# Designing a minibinder for an Actinomycetes HIT family protein

The target is a HIT family protein from Actinomycetes.

Target sequence: MTNIDVPVWDPCPFCQYLSGEREYSILWRDERVAILVTREQRGKSHVLVIPTAHKETVLALTDEESARLMVAVRQVAKAIVESSNSTAISIWQNNGLLADQKVPHVHFHVAGALDGGGTRRGEVRELSVADTEKIKEVLLDFFSID

Starting binder: NNDDVPDEELTVEPRLKKNLRNYLRRAIAAKKQYLADNPGSFDEAETIEDIKLLEKELAKRLAGKVPLVFPT

Backbone model:
């Protein structure tokens, strides 16, 4: 592995969400990817697309994982546009502490742009799981499995 | 807080709280090092503001007033 310096989290919170040990809103899950609704909403209908396997950075992904993740990103981005009537989408992913990776489990952010443009920076109020379940329910009406 | 307790002696929730504080400390240290290495950079003001936000968050966590979160 290349020498990307990542934060330490043990156990991994994303693995706990996937196992059900810690409650989180899960829009989609299969053997390779999951789509979560983040409690830190930085844009419209902000979701996280993650591999179900614990991979710390994109350098650890297989080609198959990379392709599956990007397809999932595209699918949920379409749902965000359709459900929020957004005209812009932000997609980002960070690898390493210096790139602002906060938890070492690959997660692609997908969020509709705010009405004033861009995404929220800095501290955001953390939503309850009940609130993110409402966001999930809206997205489900527009999300295409295929 | 449990900063001085070895990880293996902590149950999951205190360990994750410690992990959050250590992430914040490492992020602050990295940005401070950037400022030291790059005096007068055009992004200096933004970096200073980022440090202030991280330090405020760390202070909240040290005070124990907020629930555990997992930043993304």
């Amino acid at each position: 592995m290349t020498n990307i310096d990542v934060p330490v989290w043990d156990p991994c919170p994303f693995c706990q969400y996937l196992s059900g040990e810690r409650e989180y809103s899960i829009l989609w899950r299969d053997e390779r990817v999951a789509i979560l609704v983040t409690r830190e909403q930085r844009g419209k209908s902000h979701v996280l697309v993650i591999p179900t396997a614990h991979k710390e950075t994109v350098l650890a992904l297989t080609d198959e994982e990379s392709a599956r993740l990007m397809v999932a990103v595209r699918q949920v981005a379409k749902a965000i546009v359709e459900s929020s009537n957004s005209t812009a989408i932000s997609i980002w992913q960070n690898n390493g502490l210096l790139a602002d990776q906060k938890v070492p489990h690959v997660h692609f952010h997908v969020a509709g742009a705010l009405d004033g443009g861009g995404t929220r920076r800095g501290e955001v109020r953390e939503l309850s799981v009940a609130d993110t379940e409402k966001i999930k329910e809206v997205l489900l009406d527009f999300f295409s499995i295929d | 807080n449990n900063d001085d307790v070895p990880d293996e002696e902590l149950t999951v929730e205190p360990r994750l709280k410690k992990n959050l504080r250590n992430y914040l400390r490492r992020a602050i240290a990295a940005k401070k090092q950037y400022l030291a290495d790059n005096p007068g950079s055009f992004d200096e003001a933004e970096t200073i503001e980022d440090i202030k936000l991280l330090e405020k968050e760390l202070a909240k966590r040290l005070a124990g007033k907020v629930p555990l979160v997992f930043p993304t």

All structures and binding outcomes here are computed, and none has been tested by experiment.

## The first helix and the tail

The first design puts aspartate in place of Glu13 and histidine in place of Arg26 on the binder's first helix, and isoleucine in place of Phe70 in its tail loop. Computed binding goes down sharply, and no reliable pose emerges. In the parent, Glu13 and Arg26 form salt bridges with the target's Arg22 and Asp5, and Phe70 rests on target Trp9, Pro13 and Arg22. No single mutation can be blamed.

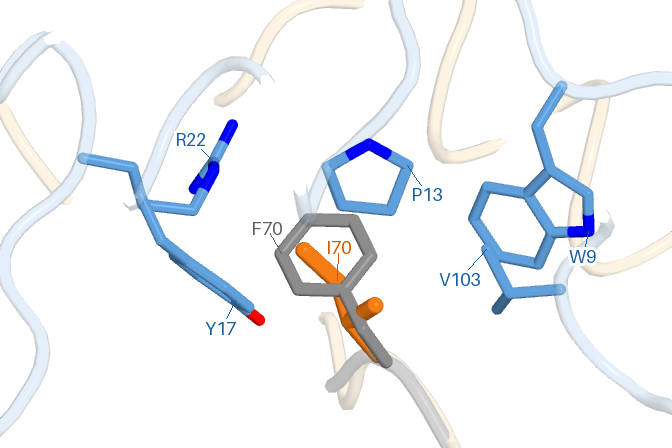
Isoleucine in place of Phe70 near Trp9, Pro13 and Arg22, with the old side chain gray, the new one orange and target residues blue. Each close-up shows one of several predicted models, with close polar atoms joined by dashes; only those that persist from model to model count as bonds in the text.

Phenylalanine in place of the binder's Ala27 is predicted to be highly damaging. The alanine only grazes target Leu97, but with the ring the model cannot place the binder confidently. There may be little room here.

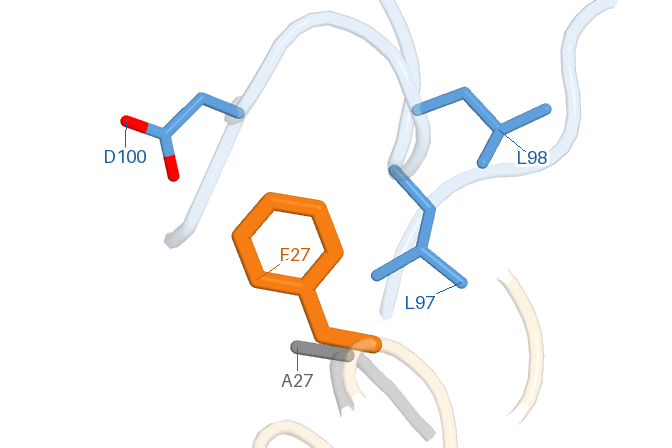
Phenylalanine in place of Ala27, with target Leu97, Leu98 and Asp100.

With phenylalanine in place of the binder's Tyr23, predicted affinity decreases. Either ring lies against target Pro7, Leu97 and Lys102, and the binder's Thr72 even gains contact with target Phe14. The hydroxyl seems to matter, though the contacts do not show why.

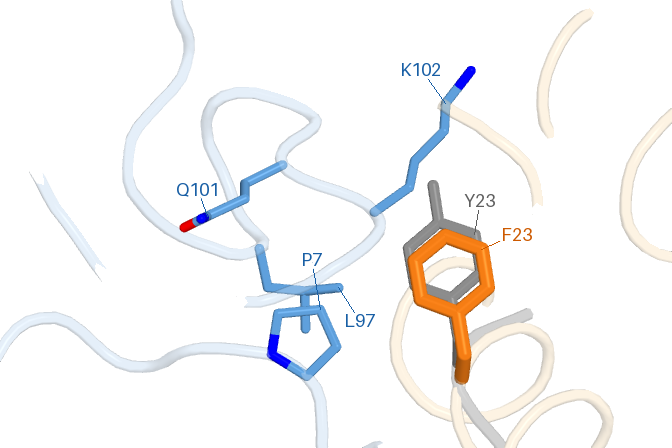
Phenylalanine in place of Tyr23, with target Pro7, Leu97 and Lys102.

Leucine in place of Asn19, arginine in place of Lys31 and lysine in place of Pro71 give a binder predicted to bind far more weakly, with no dependable pose. The parent's Asn19 hydrogen-bonds to the backbone of target Asp10, Lys31 brushes target Asp100, and Pro71 sits against target Trp9 and Lys102. A lysine at 71 might repel Lys102, but the three effects cannot be separated.

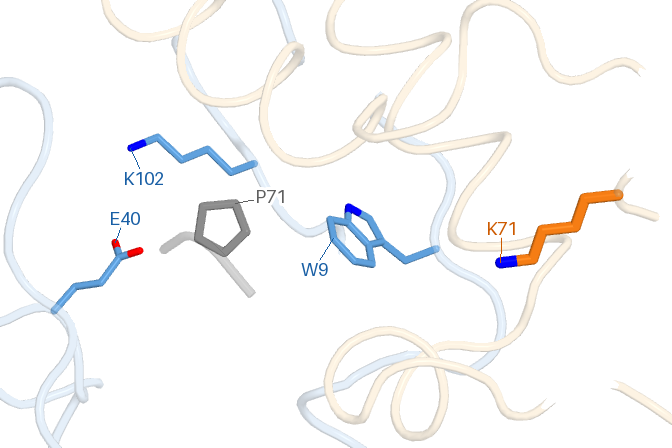
Lysine in place of Pro71, drawn on the parent's pose with target Trp9, Glu40 and Lys102.

Arginine in place of the binder's Glu13 is predicted to be strongly deleterious. Glutamate pairs with target Arg22, so reversing the charge probably turns attraction into repulsion. The model settles on no clear complex, and the starting design remains the parent.

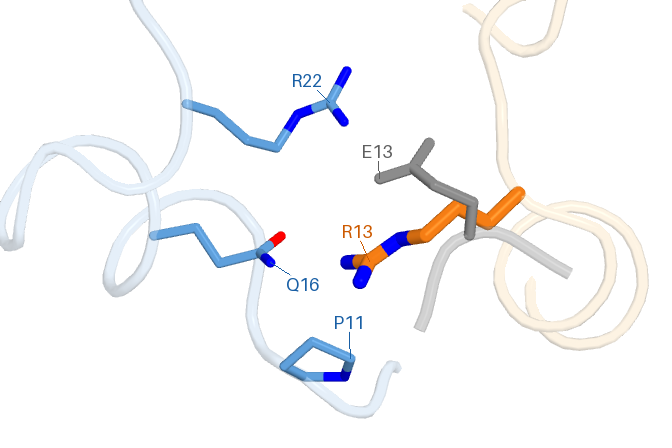
Arginine in place of Glu13, with target Pro11, Gln16 and Arg22.

## Across both helices

Arginine in place of Glu57, on the binder's second helix, is predicted to be beneficial. The glutamate sits close to another negative charge, target Glu123, whereas arginine packs against that residue. Relief of repulsion is the likely reason, and this design becomes the parent.

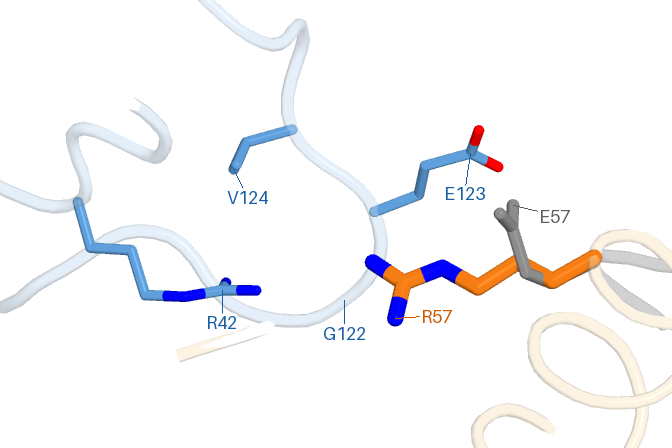
Arginine in place of Glu57, with target Arg42, Gly122 and Glu123.

The next design has histidine in place of Tyr23, tryptophan in place of Ala30 and tyrosine in place of Arg57. Predicted affinity decreases steeply, and the pose is uncertain. The mutations disturb the binder's ring beside target Pro7, Leu97 and Lys102, add bulk near Leu97 and Leu98, and remove the positive charge beside Glu123. Any of these could contribute.

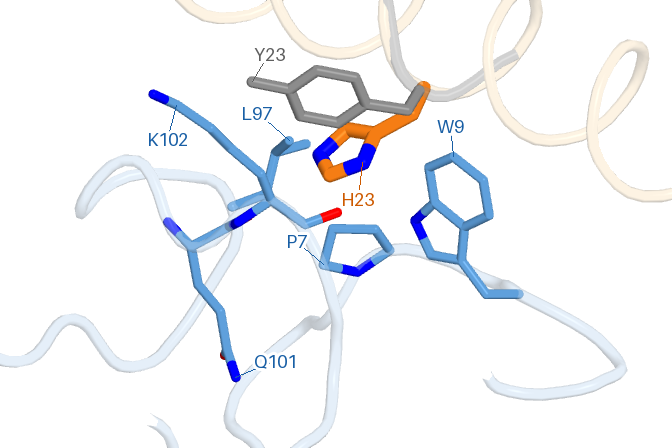
Histidine in place of Tyr23, drawn on the parent's pose with target Pro7, Leu97 and Lys102.

## The tail and its neighbours

Computed binding goes down a long way with glutamine in place of the binder's Phe70. The ring's contacts with target Trp9, Pro13 and Arg22 vanish, glutamine finds no lasting partner, and the binder docks differently. This patch seems to need a nonpolar side chain.

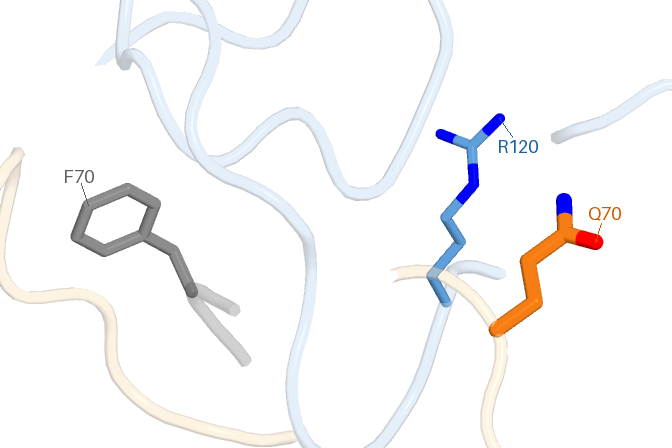
Glutamine in place of Phe70, with the parent laid onto the new pose and target Arg120 shown.

Histidine in place of Thr72, the binder's terminal residue, is predicted to be deleterious. It keeps the packing on target Phe14 and Leu48 and the backbone hydrogen bond to Glu40, but loses threonine's hydrogen bond to Thr38 and backbone bonds to His107 and His109. The larger ring probably keeps the chain's end from seating properly.

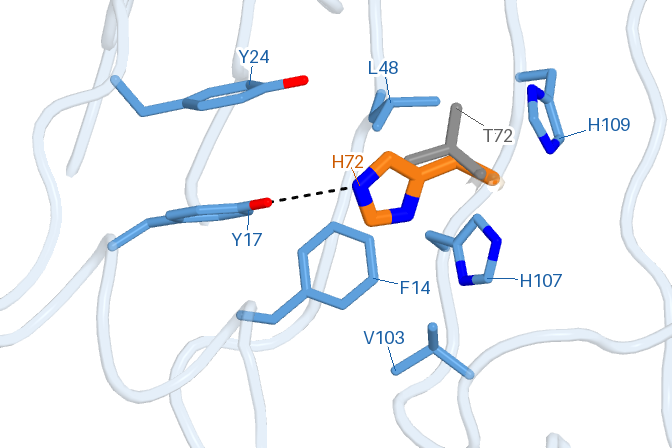
Histidine in place of Thr72, with target Phe14, Leu48, His107 and His109.

A design with methionine in place of Leu20, phenylalanine in place of Arg26 and phenylalanine in place of Pro71 is predicted to bind much more weakly. Met20 keeps target Trp9 and adds Lys102. Phe26 keeps Leu97 but loses the salt bridge to Asp5 and the hydrogen bond to the Val6 backbone. Phe71 reaches Trp9, Pro13, Tyr17 and Arg22, apparently displacing the binder's Phe70 from the first two. The binder's Glu46 also loses its salt bridge with target Arg121, so several losses may outweigh the new packing.

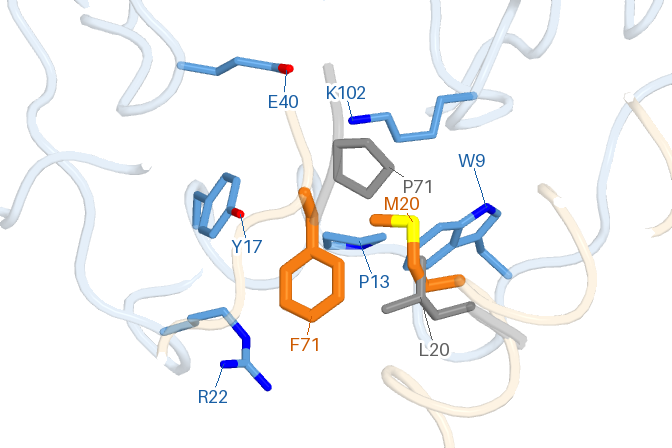
Phenylalanine in place of Pro71 and methionine in place of Leu20, with target Trp9, Pro13, Tyr17 and Lys102.

## Along the first helix

On its own, leucine in place of the binder's Asn19 is predicted to be very damaging, leaving no trustworthy pose. Asparagine touches target Trp9 and hydrogen-bonds to the Asp10 backbone. Leucine's side chain cannot make that bond, which may also explain the earlier combination containing it.

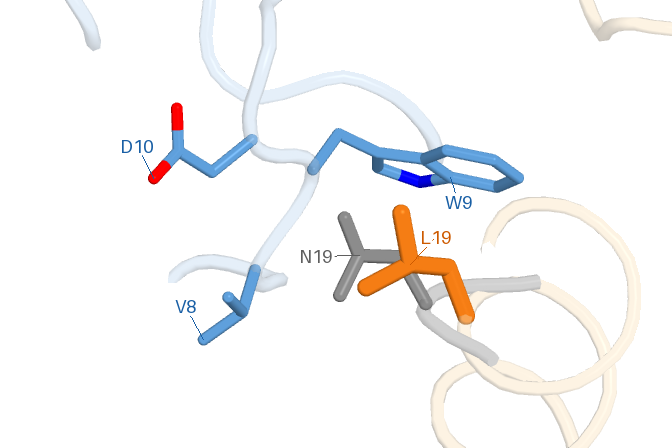
Leucine in place of Asn19, with target Val8, Trp9 and Asp10.

With arginine in place of the binder's Ala27, computed binding goes down markedly and no convincing complex forms. Two chemically different large residues now give the same result beside target Leu97, which suggests that size is the problem.

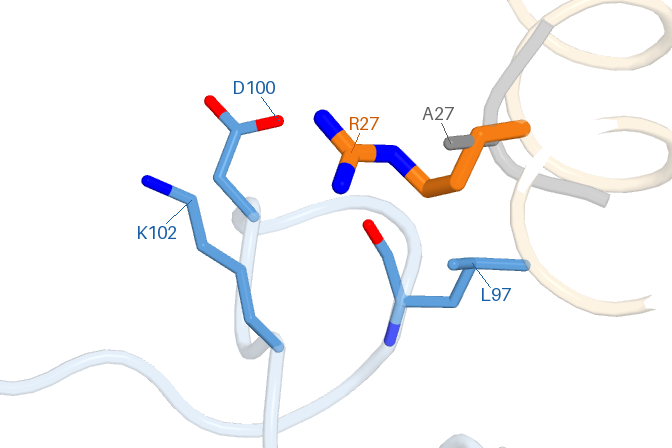
Arginine in place of Ala27, drawn on the parent's pose with target Leu97, Asp100 and Lys102.

## The tail and the second helix

Isoleucine in place of the binder's Phe70, now alone, is predicted to be advantageous. It keeps target Trp9 and Pro13 while giving up Arg22, and the binder's Arg57 gains a hydrogen bond to the backbone of target Gly122. Taken with the glutamine result, this suggests the site needs hydrophobicity but not a ring. It also casts suspicion on the other two mutations in the first design. This becomes the parent.

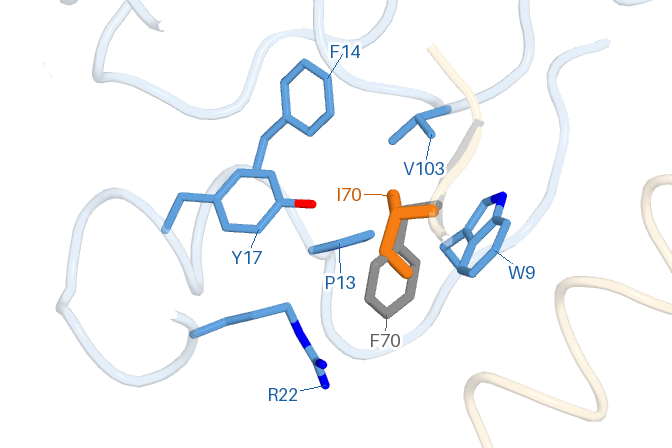
Isoleucine in place of Phe70, with target Trp9, Pro13 and Arg22.

Predicted affinity decreases with methionine in place of Val12, lysine in place of Arg57 and histidine in place of Leu68. The binder's Met12 touches target Pro11 as valine does, while His68 loses leucine's faint contact with Arg22 and Glu126. Lys57 stays near the like-charged Arg42 but loses both Gly122 and Glu123. That is a plausible cause, though it is not isolated.

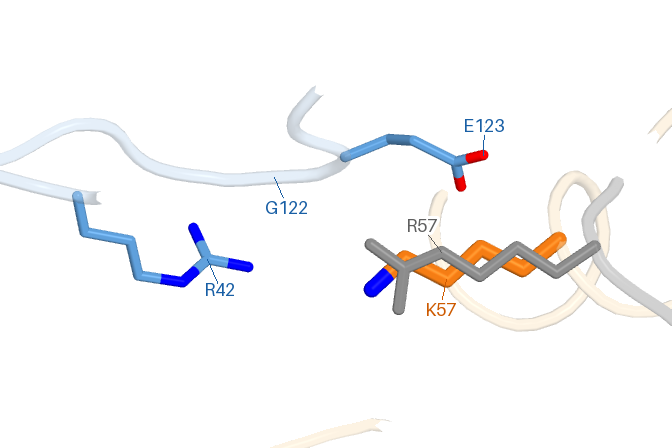
Lysine in place of Arg57, with target Arg42, Gly122 and Glu123.

Phenylalanine in place of Leu20, arginine in place of Glu46 and glutamine in place of Leu53 give a binder predicted to bind more tightly. Phe20 stays on target Trp9, and Gln53 has no consistent contact. Arg46 trades a salt bridge with target Arg121 for packing against it, despite their like charges. Meanwhile the binder's Arg57 leaves target Arg42 and Gly122 to form salt bridges with Glu40 and Glu123, and Ile70 exchanges Trp9 for Arg22. The new bridges may account for the gain, but no one mutation earns the credit. All three carry forward into the new parent.

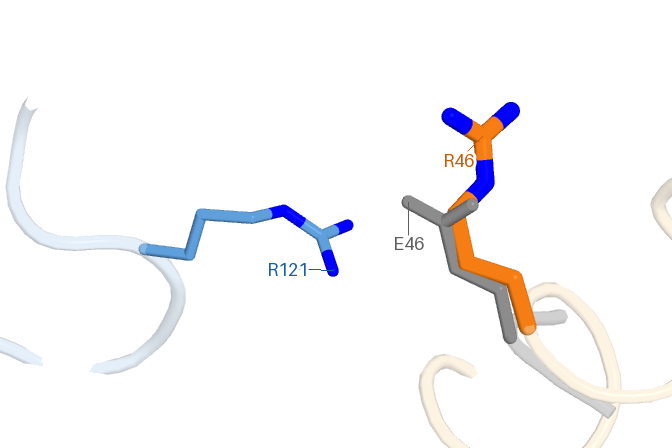
Arginine in place of Glu46, with target Arg121.

## The first helix again

The binder is predicted to bind more weakly with proline in place of Lys31. The parent's lysine now forms a salt bridge with target Asp100. Proline loses that contact and may also distort the helix.

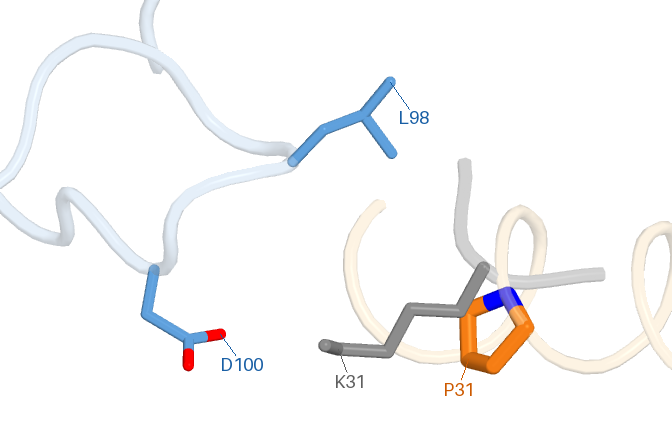
Proline in place of Lys31, with target Leu98 and Asp100.

Lysine in place of Arg15, tyrosine in place of Arg26 and phenylalanine in place of Tyr34 are together predicted to be deleterious. The binder's position 15 makes only glancing contact either way, and Phe34 no longer rests on target Leu98. Tyr26 keeps Leu97 but loses the bonds to Asp5 and Val6. Every design replacing Arg26 fares worse, although each carries other mutations too.

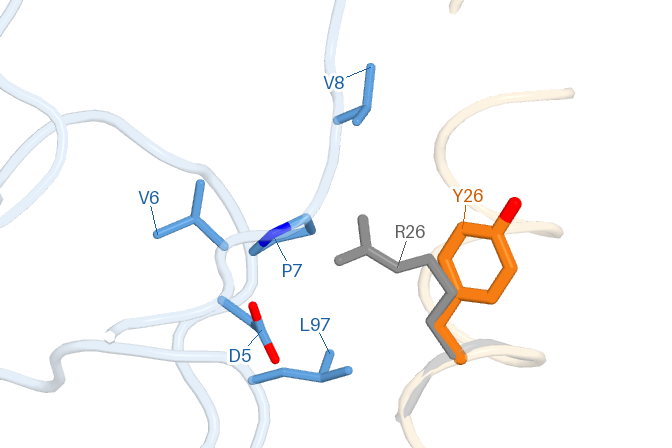
Tyrosine in place of Arg26, with target Asp5, Val6 and Leu97.

## The whole interface

The best design carries Phe20, Arg46, Gln53, Arg57 and Ile70. It is predicted to bind far more tightly than the starting binder, with a confidently modelled interface.

Final sequence: NNDDVPDEELTVEPRLKKNFRNYLRRAIAAKKQYLADNPGSFDEARTIEDIKQLEKRLAKRLAGKVPLVIPT

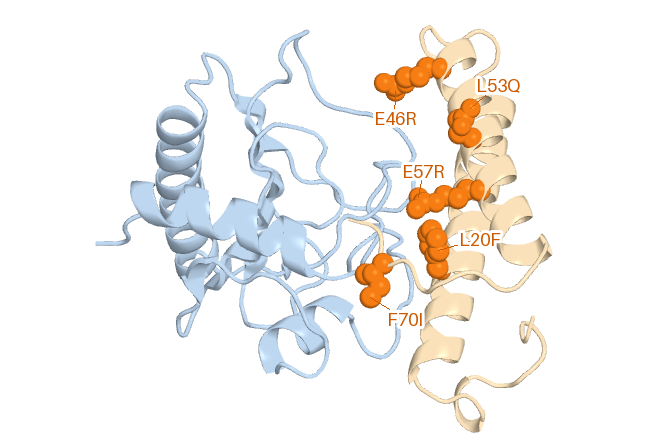
The final complex, with the target pale blue, the binder pale orange and side chains that differ from the start as orange spheres.

The predictions favor nonpolar packing around target Trp9 and Pro11, supplied by the binder's Val12, Leu16, Phe20 and Pro71, with Ile70 on target Pro13 and Arg22. On the first helix they favor asparagine at 19 for the target's Asp10 backbone, tyrosine at 23 against Pro7, Leu97 and Lys102, and a small residue at 27. At the tail's end they favor threonine at 72, bonded to target Thr38, Glu40, His107 and His109.

They also favor matched charges: binder Glu13 with target Arg22, Lys31 with Asp100, Arg57 with Glu40 and Glu123, and, less certainly, Arg26 with Asp5. The binder's Asp50 and Lys60 add bridges to target Arg121 and Glu123, though neither is varied.

The changes to avoid, by these predictions, are a positive charge at binder position 13, leucine at 19, loss of the hydroxyl at 23, bulk at 27, proline at 31, a negative charge at 57, a polar side chain at 70 and histidine at 72.